Binder design against a tyrosine specific protein phosphatases domain-containing protein

The target was a tyrosine specific protein phosphatases domain-containing protein from Gammaproteobacteria.

Target sequence: MEHLFFIDESVAGRSGPDKQMWDLEALKRQNIAAILSVNDGEMVHVSRLTALGMSYGHIPLSSNAPAKEGDVELCLTSLPRIINFIDHHKKRGIVLVHCRSGKDRTGLALAAYLIKSKGYGVNQAIEAIKSVRDIAFSAPKWDEFSVAVLMALKNA

Starting minibinder sequence: MTEEQILFEQFKAALRAIGIPDDDDHDDGYYKNSDDPVLRLIYRQMQIVKKKYMELLKKHGLSD

A model of the two together, with the target as the first chain:
Amino acid sequence: MEHLFFIDESVAGRSGPDKQMWDLEALKRQNIAAILSVNDGEMVHVSRLTALGMSYGHIPLSSNAPAKEGDVELCLTSLPRIINFIDHHKKRGIVLVHCRSGKDRTGLALAAYLIKSKGYGVNQAIEAIKSVRDIAFSAPKWDEFSVAVLMALKNA
Amino acid sequence: MTEEQILFEQFKAALRAIGIPDDDDHDDGYYKNSDDPVLRLIYRQMQIVKKKYMELLKKHGLSD
Repeated sequence: MEHLFFIDESVAGRSGPDKQMWDLEALKRQNIAAILSVNDGEMVHVSRLTALGMSYGHIPLSSNAPAKEGDVELCLTSLPRIINFIDHHKKRGIVLVHCRSGKDRTGLALAAYLIKSKGYGVNQAIEAIKSVRDIAFSAPKWDEFSVAVLMALKNA
Repeated sequence: MTEEQILFEQFKAALRAIGIPDDDDHDDGYYKNSDDPVLRLIYRQMQIVKKKYMELLKKHGLSD
């Protein structure tokens, strides 16, 4: 197992390559069509993954824990782009979303995708992420920060 | 072990040496924005270690 956790048949999360080294050949064999960094993109070997035929995106979310002024707005700007990337690339195979630890920023991105693309409620999306990544949203104040961001996204 | 795996294990060892345990509880945000100035210093050291690791990969033909 490449340390992937699936939130549906086409979309998965994991930690970044600086937590557990990636096996790009194995990811390709597992039908990963695209990789999206929502943090930790500076550690990704982009030329190698694109040479294997995987698409790459880097759409960072806020990294402060606890959140700081402007972080909700940053996430609300980035999340529609993240969702569009996921929806576009999942037509060709699995979309892999990651940050450094694969828990909070990855969890926020995947929950936003579930809300906007799969019709989930905010609490439903958060619980779905926790069911496959039990420590998601555990960074300082990120549980309440993520709810605030996702409520704002859903109401927009 | 491959050359890349050896460099990765050295990188992980360097992170442990500056005080970053290899677990899921201590992400970069734990250090970066801490009220504890020692943890903020560890974050800056983490960035240096990451940069050197990526430079080593490039030197060995394992990255761009």

All structures and binding changes described here were computed predictions, not measurements.

The first candidate carried Leu57Met in binder helix 3, where leucine had no consistent target contact. Against the starting design, the initial parent, the predicted outcome was a wash. Methionine reached target His45, apparently adding too little to matter, and was not kept.

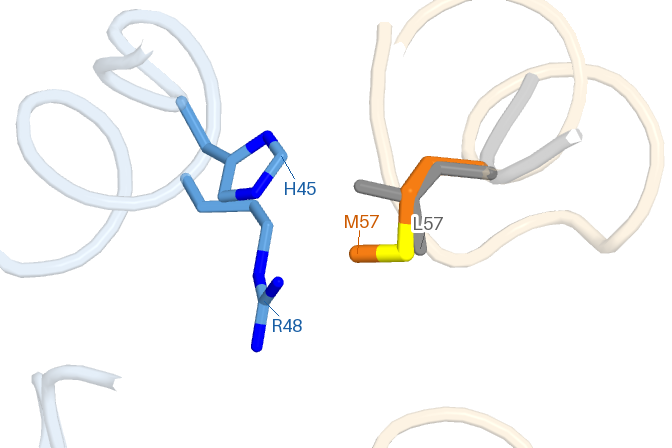
Leu57Met, with the old side chain in gray, the new one in orange and target His45 and Arg48 in blue. Only one of the repeated predictions is pictured each time, with dashes for its possible hydrogen bonds; the description keeps to bonds found in a majority of the models.

Lys12Leu replaced a helix 1 lysine that hydrogen-bonded to the backbone of target Asp18 and Lys19. Predicted binding was preserved. Leucine only grazed target Asp18, suggesting that those bonds were dispensable or were offset by new ones elsewhere. The parent stayed unchanged.

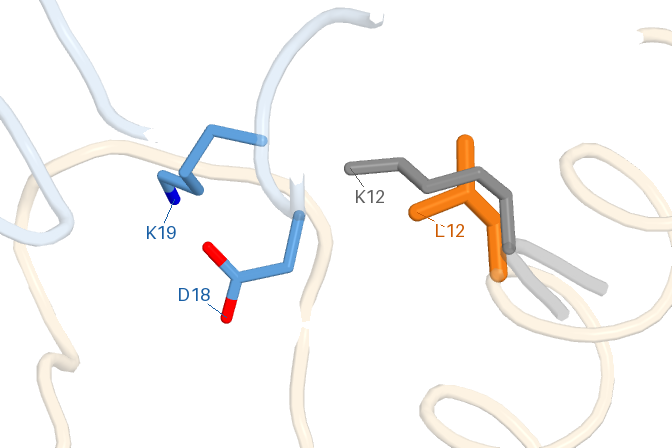
Lys12Leu beside target Asp18 and Lys19.

Gly29Asp added a side chain in helix 2, where glycine lightly touched target Ser63 and Ala65. It was modelled as a probably neutral change and set aside. Aspartate met target Asn64 and Ala65, hydrogen-bonded to the latter's backbone and formed a salt bridge with target Arg105. The cost of stripping water from a carboxylate may have cancelled these gains.

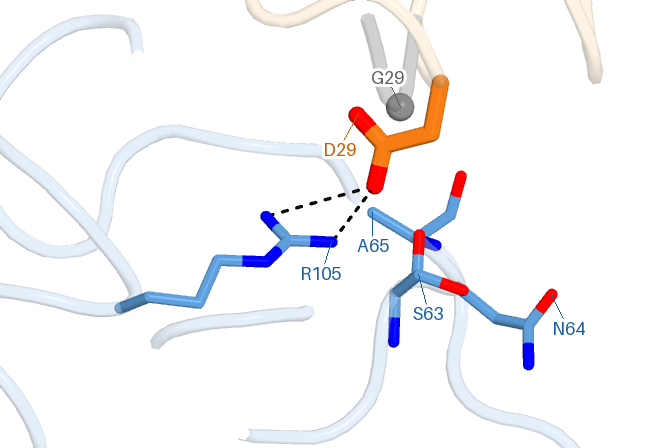
Gly29Asp with target Ser63, Asn64, Ala65 and Arg105.

Phe8Tyr added a hydroxyl to a helix 1 ring that rested against target Asp18, Gln20 and Met21. Relative to the parent, the computed result was a loss. Tyrosine hydrogen-bonded to the target backbone at Lys19 and Met21 but gave up the Gln20 contact. Accommodating the hydroxyl perhaps spoiled the ring's fit, and phenylalanine stayed.

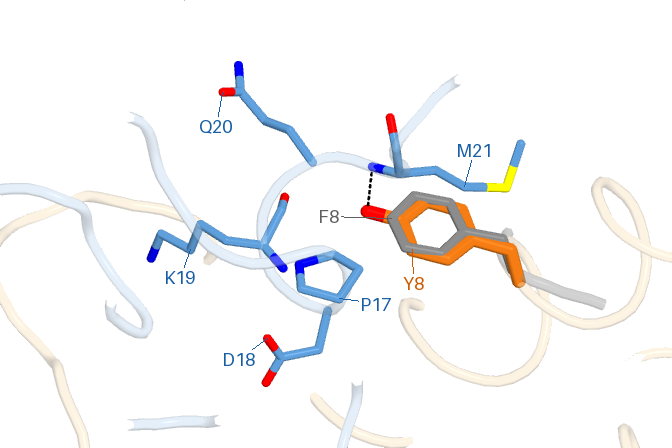
Phe8Tyr against the target loop from Pro17 to Met21.

Met54Arg replaced a helix 3 methionine lying against target Met43. Predicted binding improved, and this candidate became the parent. Arginine kept that contact and also reached target Glu42. A positive side chain may have suited the acidic neighbor, although no salt bridge appeared and the cause remained uncertain.

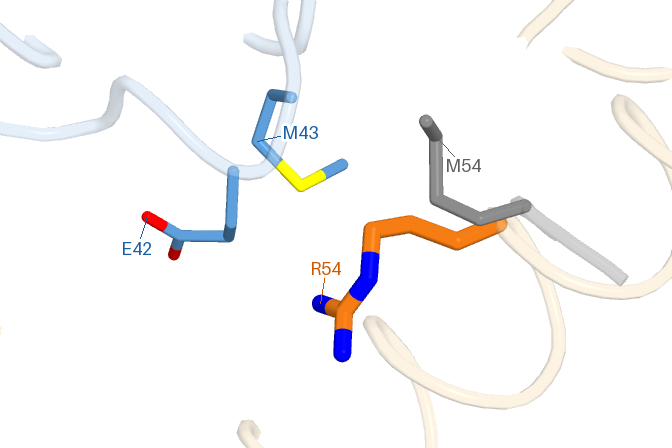
Met54Arg beside target Glu42 and Met43.

Gly29Asp was then tried on the Arg54 parent, whose glycine just brushed target Ala65. The prediction marked it as probably a worse binder, and it was dropped. Aspartate again bonded to target Arg105 and the Ala65 backbone, while binder Asp24 lost target Arg133 and Ile135. Another charge beside the binder's acidic loop may have cost more than it returned.

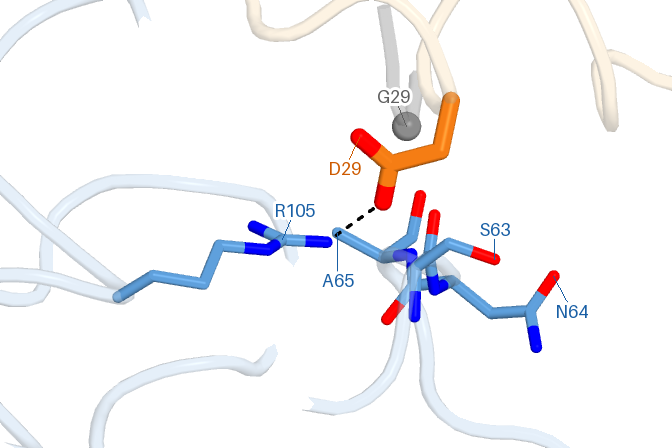
Gly29Asp among target Ser63, Asn64, Ala65 and Arg105.

Leu15Met altered a helix 1 residue in marginal contact with target Arg100. Compared with the parent, the predicted outcome was a gain, and Met15 was carried forward with Arg54. Methionine's own contact was equally faint, but binder Asp24 gained a salt bridge to target Arg100, and the backbone of binder Asp25 bonded to target Ser101. The benefit may have come indirectly, through that loop.

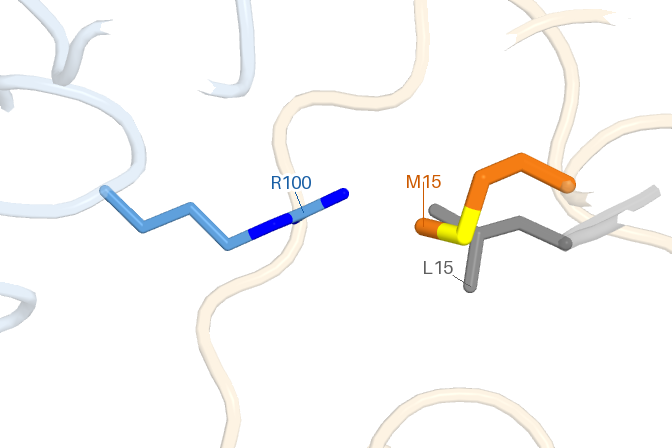
Leu15Met near target Arg100.

Asp28Asn neutralized a helix 2 residue that, in this parent, skimmed target Asn39 and Arg100. Modelled binding was impaired, so aspartate stayed. Asparagine made only glancing contact with target Asp40, Glu42 and Arg100. Negative charge probably mattered near the target's arginines, since electrostatic attraction does not require close packing.

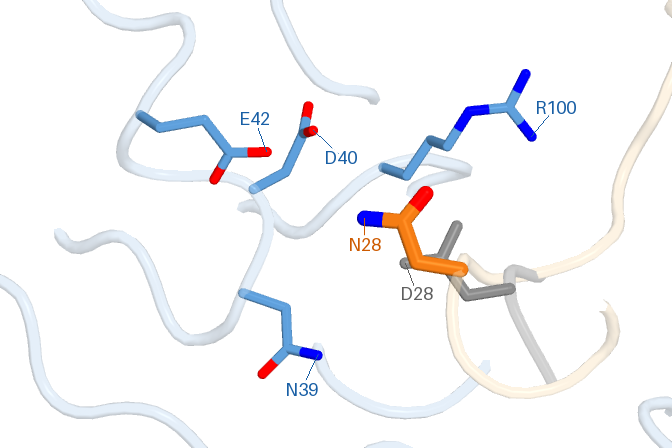
Asp28Asn with target Asn39, Asp40, Glu42 and Arg100.

Glu4Arg reversed the charge of a helix 1 residue that touched target Met21 and formed a salt bridge with target Arg48. This candidate was predicted to be a probably poorer binder and was discarded. Arginine retained target Met21 and bonded to the backbone of target Trp22, which apparently did not compensate for replacing an ion pair with like charges.

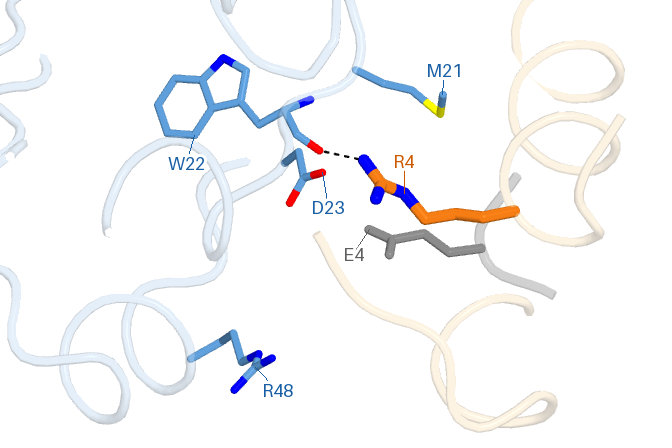
Glu4Arg with target Met21, Trp22, Asp23 and Arg48.

Asp24Trp changed a loop residue that paired with target Arg100 through its charge and with target Lys19 through its backbone. Against the parent, the computed outcome was a large loss, and aspartate was retained. Tryptophan made backbone hydrogen bonds to both residues but could not form the salt bridge. Lost charge and added bulk probably disturbed the loop, where binder His26 also lost its bond to target Ser101.

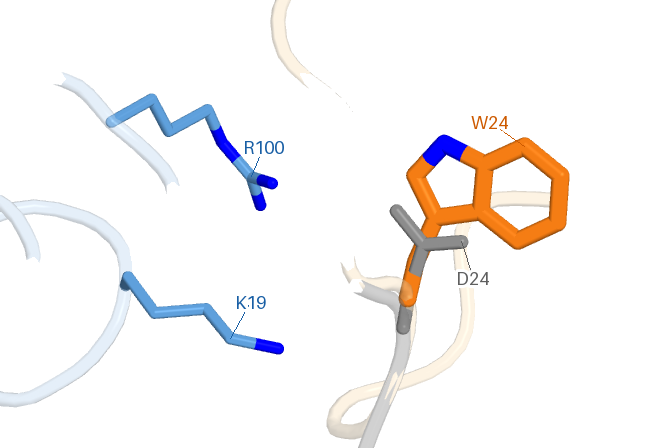
Asp24Trp beside target Lys19 and Arg100.

Ile20Met replaced a loop isoleucine that scarcely reached target Arg100. Predicted binding was severely impaired, and the replacement was dropped. Methionine's contact was just as slight, but binder Asp24 lost its salt bridge to target Arg100 and binder Asp25 its backbone bond to target Ser101. The branched isoleucine may have braced the loop in a way that flexible methionine could not.

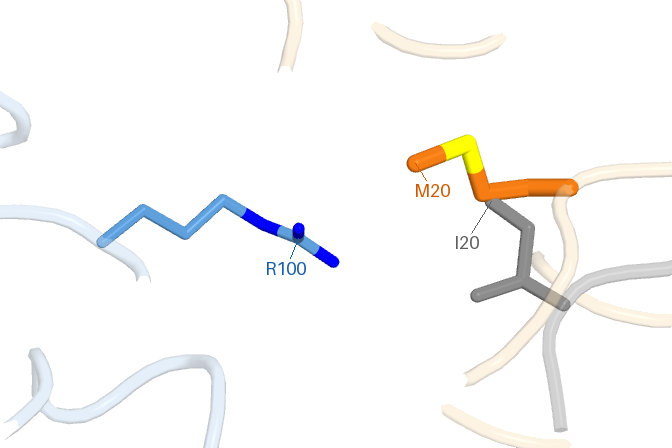
Ile20Met near target Arg100.

Phe11Tyr modified a helix 1 ring that leaned on target Asp18. The prediction pointed to a probably weaker binder, so the parent stood. Tyrosine kept the same contact, leaving no clear local explanation, although binder Lys12 and Lys32 lost hydrogen bonds to the target.

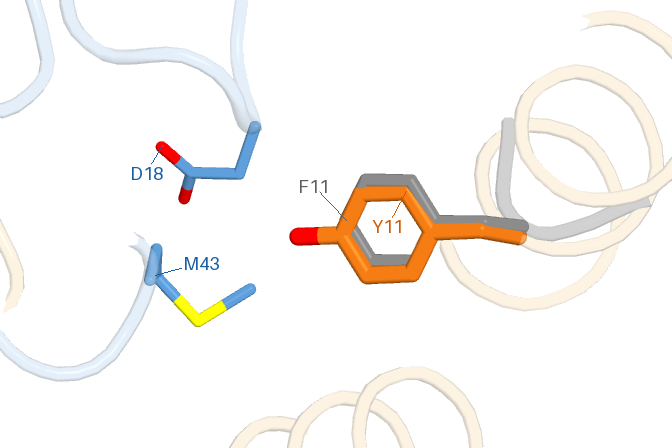
Phe11Tyr with target Asp18 and Met43.

Gly29Leu replaced the helix 2 glycine, which here lightly touched target Ser63, Asn64 and Ala65. The predicted outcome was a gain over the parent, and Leu29 joined Met15 and Arg54. Leucine settled against those target residues and extended to Arg105 and Trp142. It probably filled available space without the penalty of burying a charge that aspartate had brought.

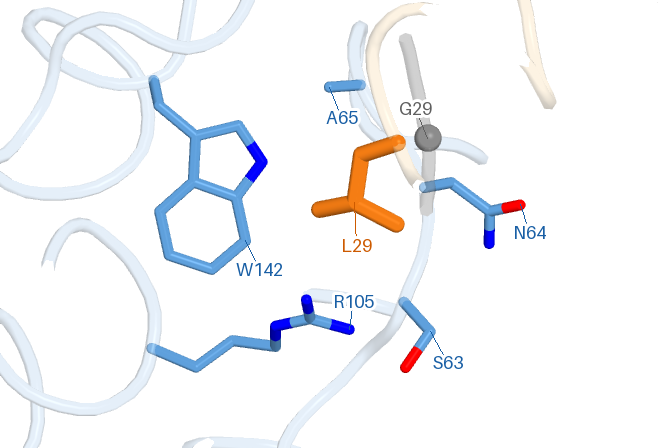
Gly29Leu among target Ser63, Asn64, Ala65, Arg105 and Trp142.

Phe8Leu removed the helix 1 ring spanning target Asp18, Gln20 and Met21. Computed binding was impaired, and phenylalanine again stayed. Leucine held only target Met21, suggesting that a smaller side chain could not cover this stretch of loop.

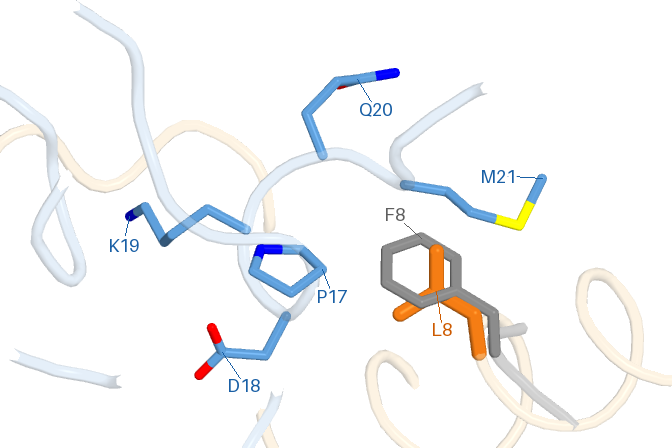
Phe8Leu against the target loop from Pro17 to Met21.

Gln5Glu put a charge on a helix 1 residue resting on target Met21. It was predicted to be probably neutral and was not adopted. Glutamate made the same contact, which presumably depended on the shape the two side chains share.

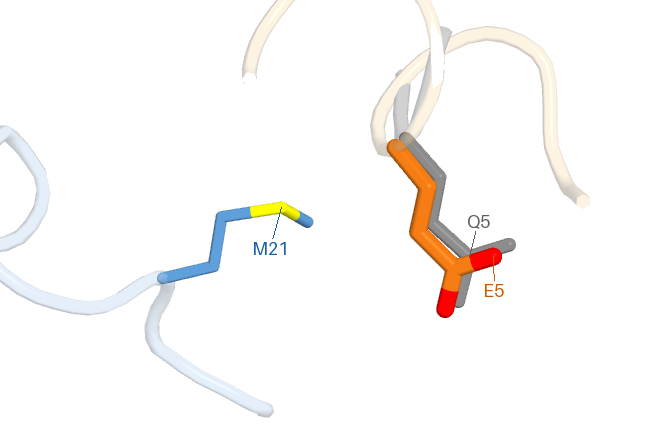
Gln5Glu beside target Met21.

Arg54Leu replaced the helix 3 arginine that lay against target Glu42 and Met43. With the parent as reference, the modelled result was a wash, and arginine remained. Leucine contacted only target Met43, so neither the positive charge nor the reach to target Glu42 seemed necessary in this parent.

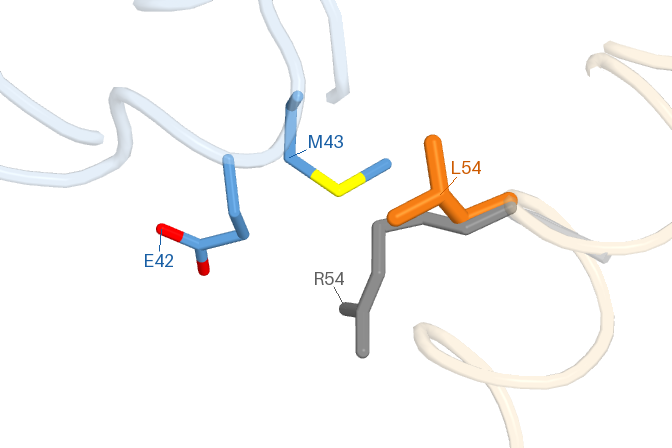
Arg54Leu beside target Glu42 and Met43.

Lys50Gln replaced a helix 3 lysine that formed salt bridges with target Asp18, Asp40 and Glu42, touched target Met43 and sat near the like-charged target Arg100. Predicted binding was preserved, and the parent was kept. Glutamine hydrogen-bonded to target Asp18 and Arg100. Those bonds and the relief from repulsion may have balanced the lost salt bridges.

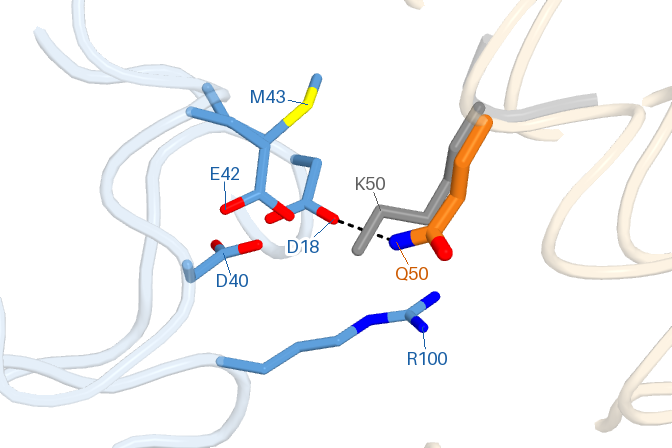
Lys50Gln with target Asp18, Asp40, Glu42, Met43 and Arg100.

The best design was Leu15Met/Gly29Leu/Met54Arg. It was predicted to bind far better than the starting design, and its interface was modelled with confidence.

Final sequence: MTEEQILFEQFKAAMRAIGIPDDDDHDDLYYKNSDDPVLRLIYRQMQIVKKKYRELLKKHGLSD

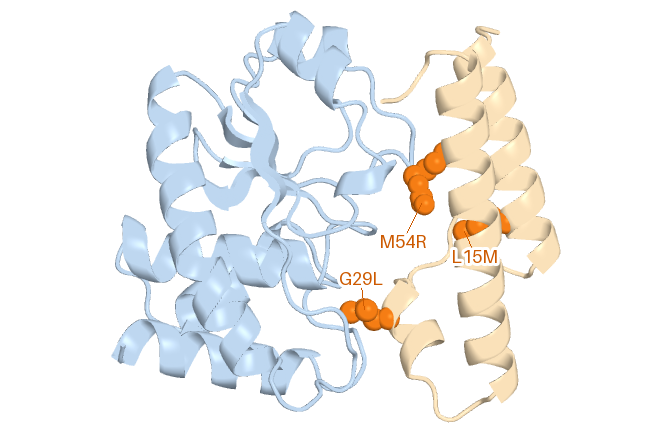
The final complex, with the target in pale blue, the binder in pale orange and the side chains changed by Leu15Met/Gly29Leu/Met54Arg as orange spheres.

In binder helix 1, the predictions favored phenylalanine at positions 8 and 11, against the target loop from Asp18 to Met21. They disfavored tyrosine at either site, leucine at 8 and arginine in place of Glu4. Methionine was preferred to leucine at 15, probably for indirect reasons.

In the binder's central loop and helix 2, they favored a nonpolar leucine at 29, reaching from target Ser63 to Arg105 and Trp142, over glycine or aspartate. They also favored keeping binder Asp24 and Asp28 near the target's basic residues. Binder Asp27 paired with target Arg100 and Arg105 but was never varied. The clearest replacements to avoid were tryptophan at 24 and methionine at 20, even though binder Ile20 hardly touched the target.

In binder helix 3, Lys50, Tyr53 and Arg54 gathered around target Met43. Arginine was favored over methionine at 54, yet leucine there or glutamine at 50 was tolerated, so neither positive charge appeared essential alone. Overall, the predictions favored well-fitted nonpolar side chains around an intact acidic loop, while extra hydrogen bonds or salt bridges did not reliably help.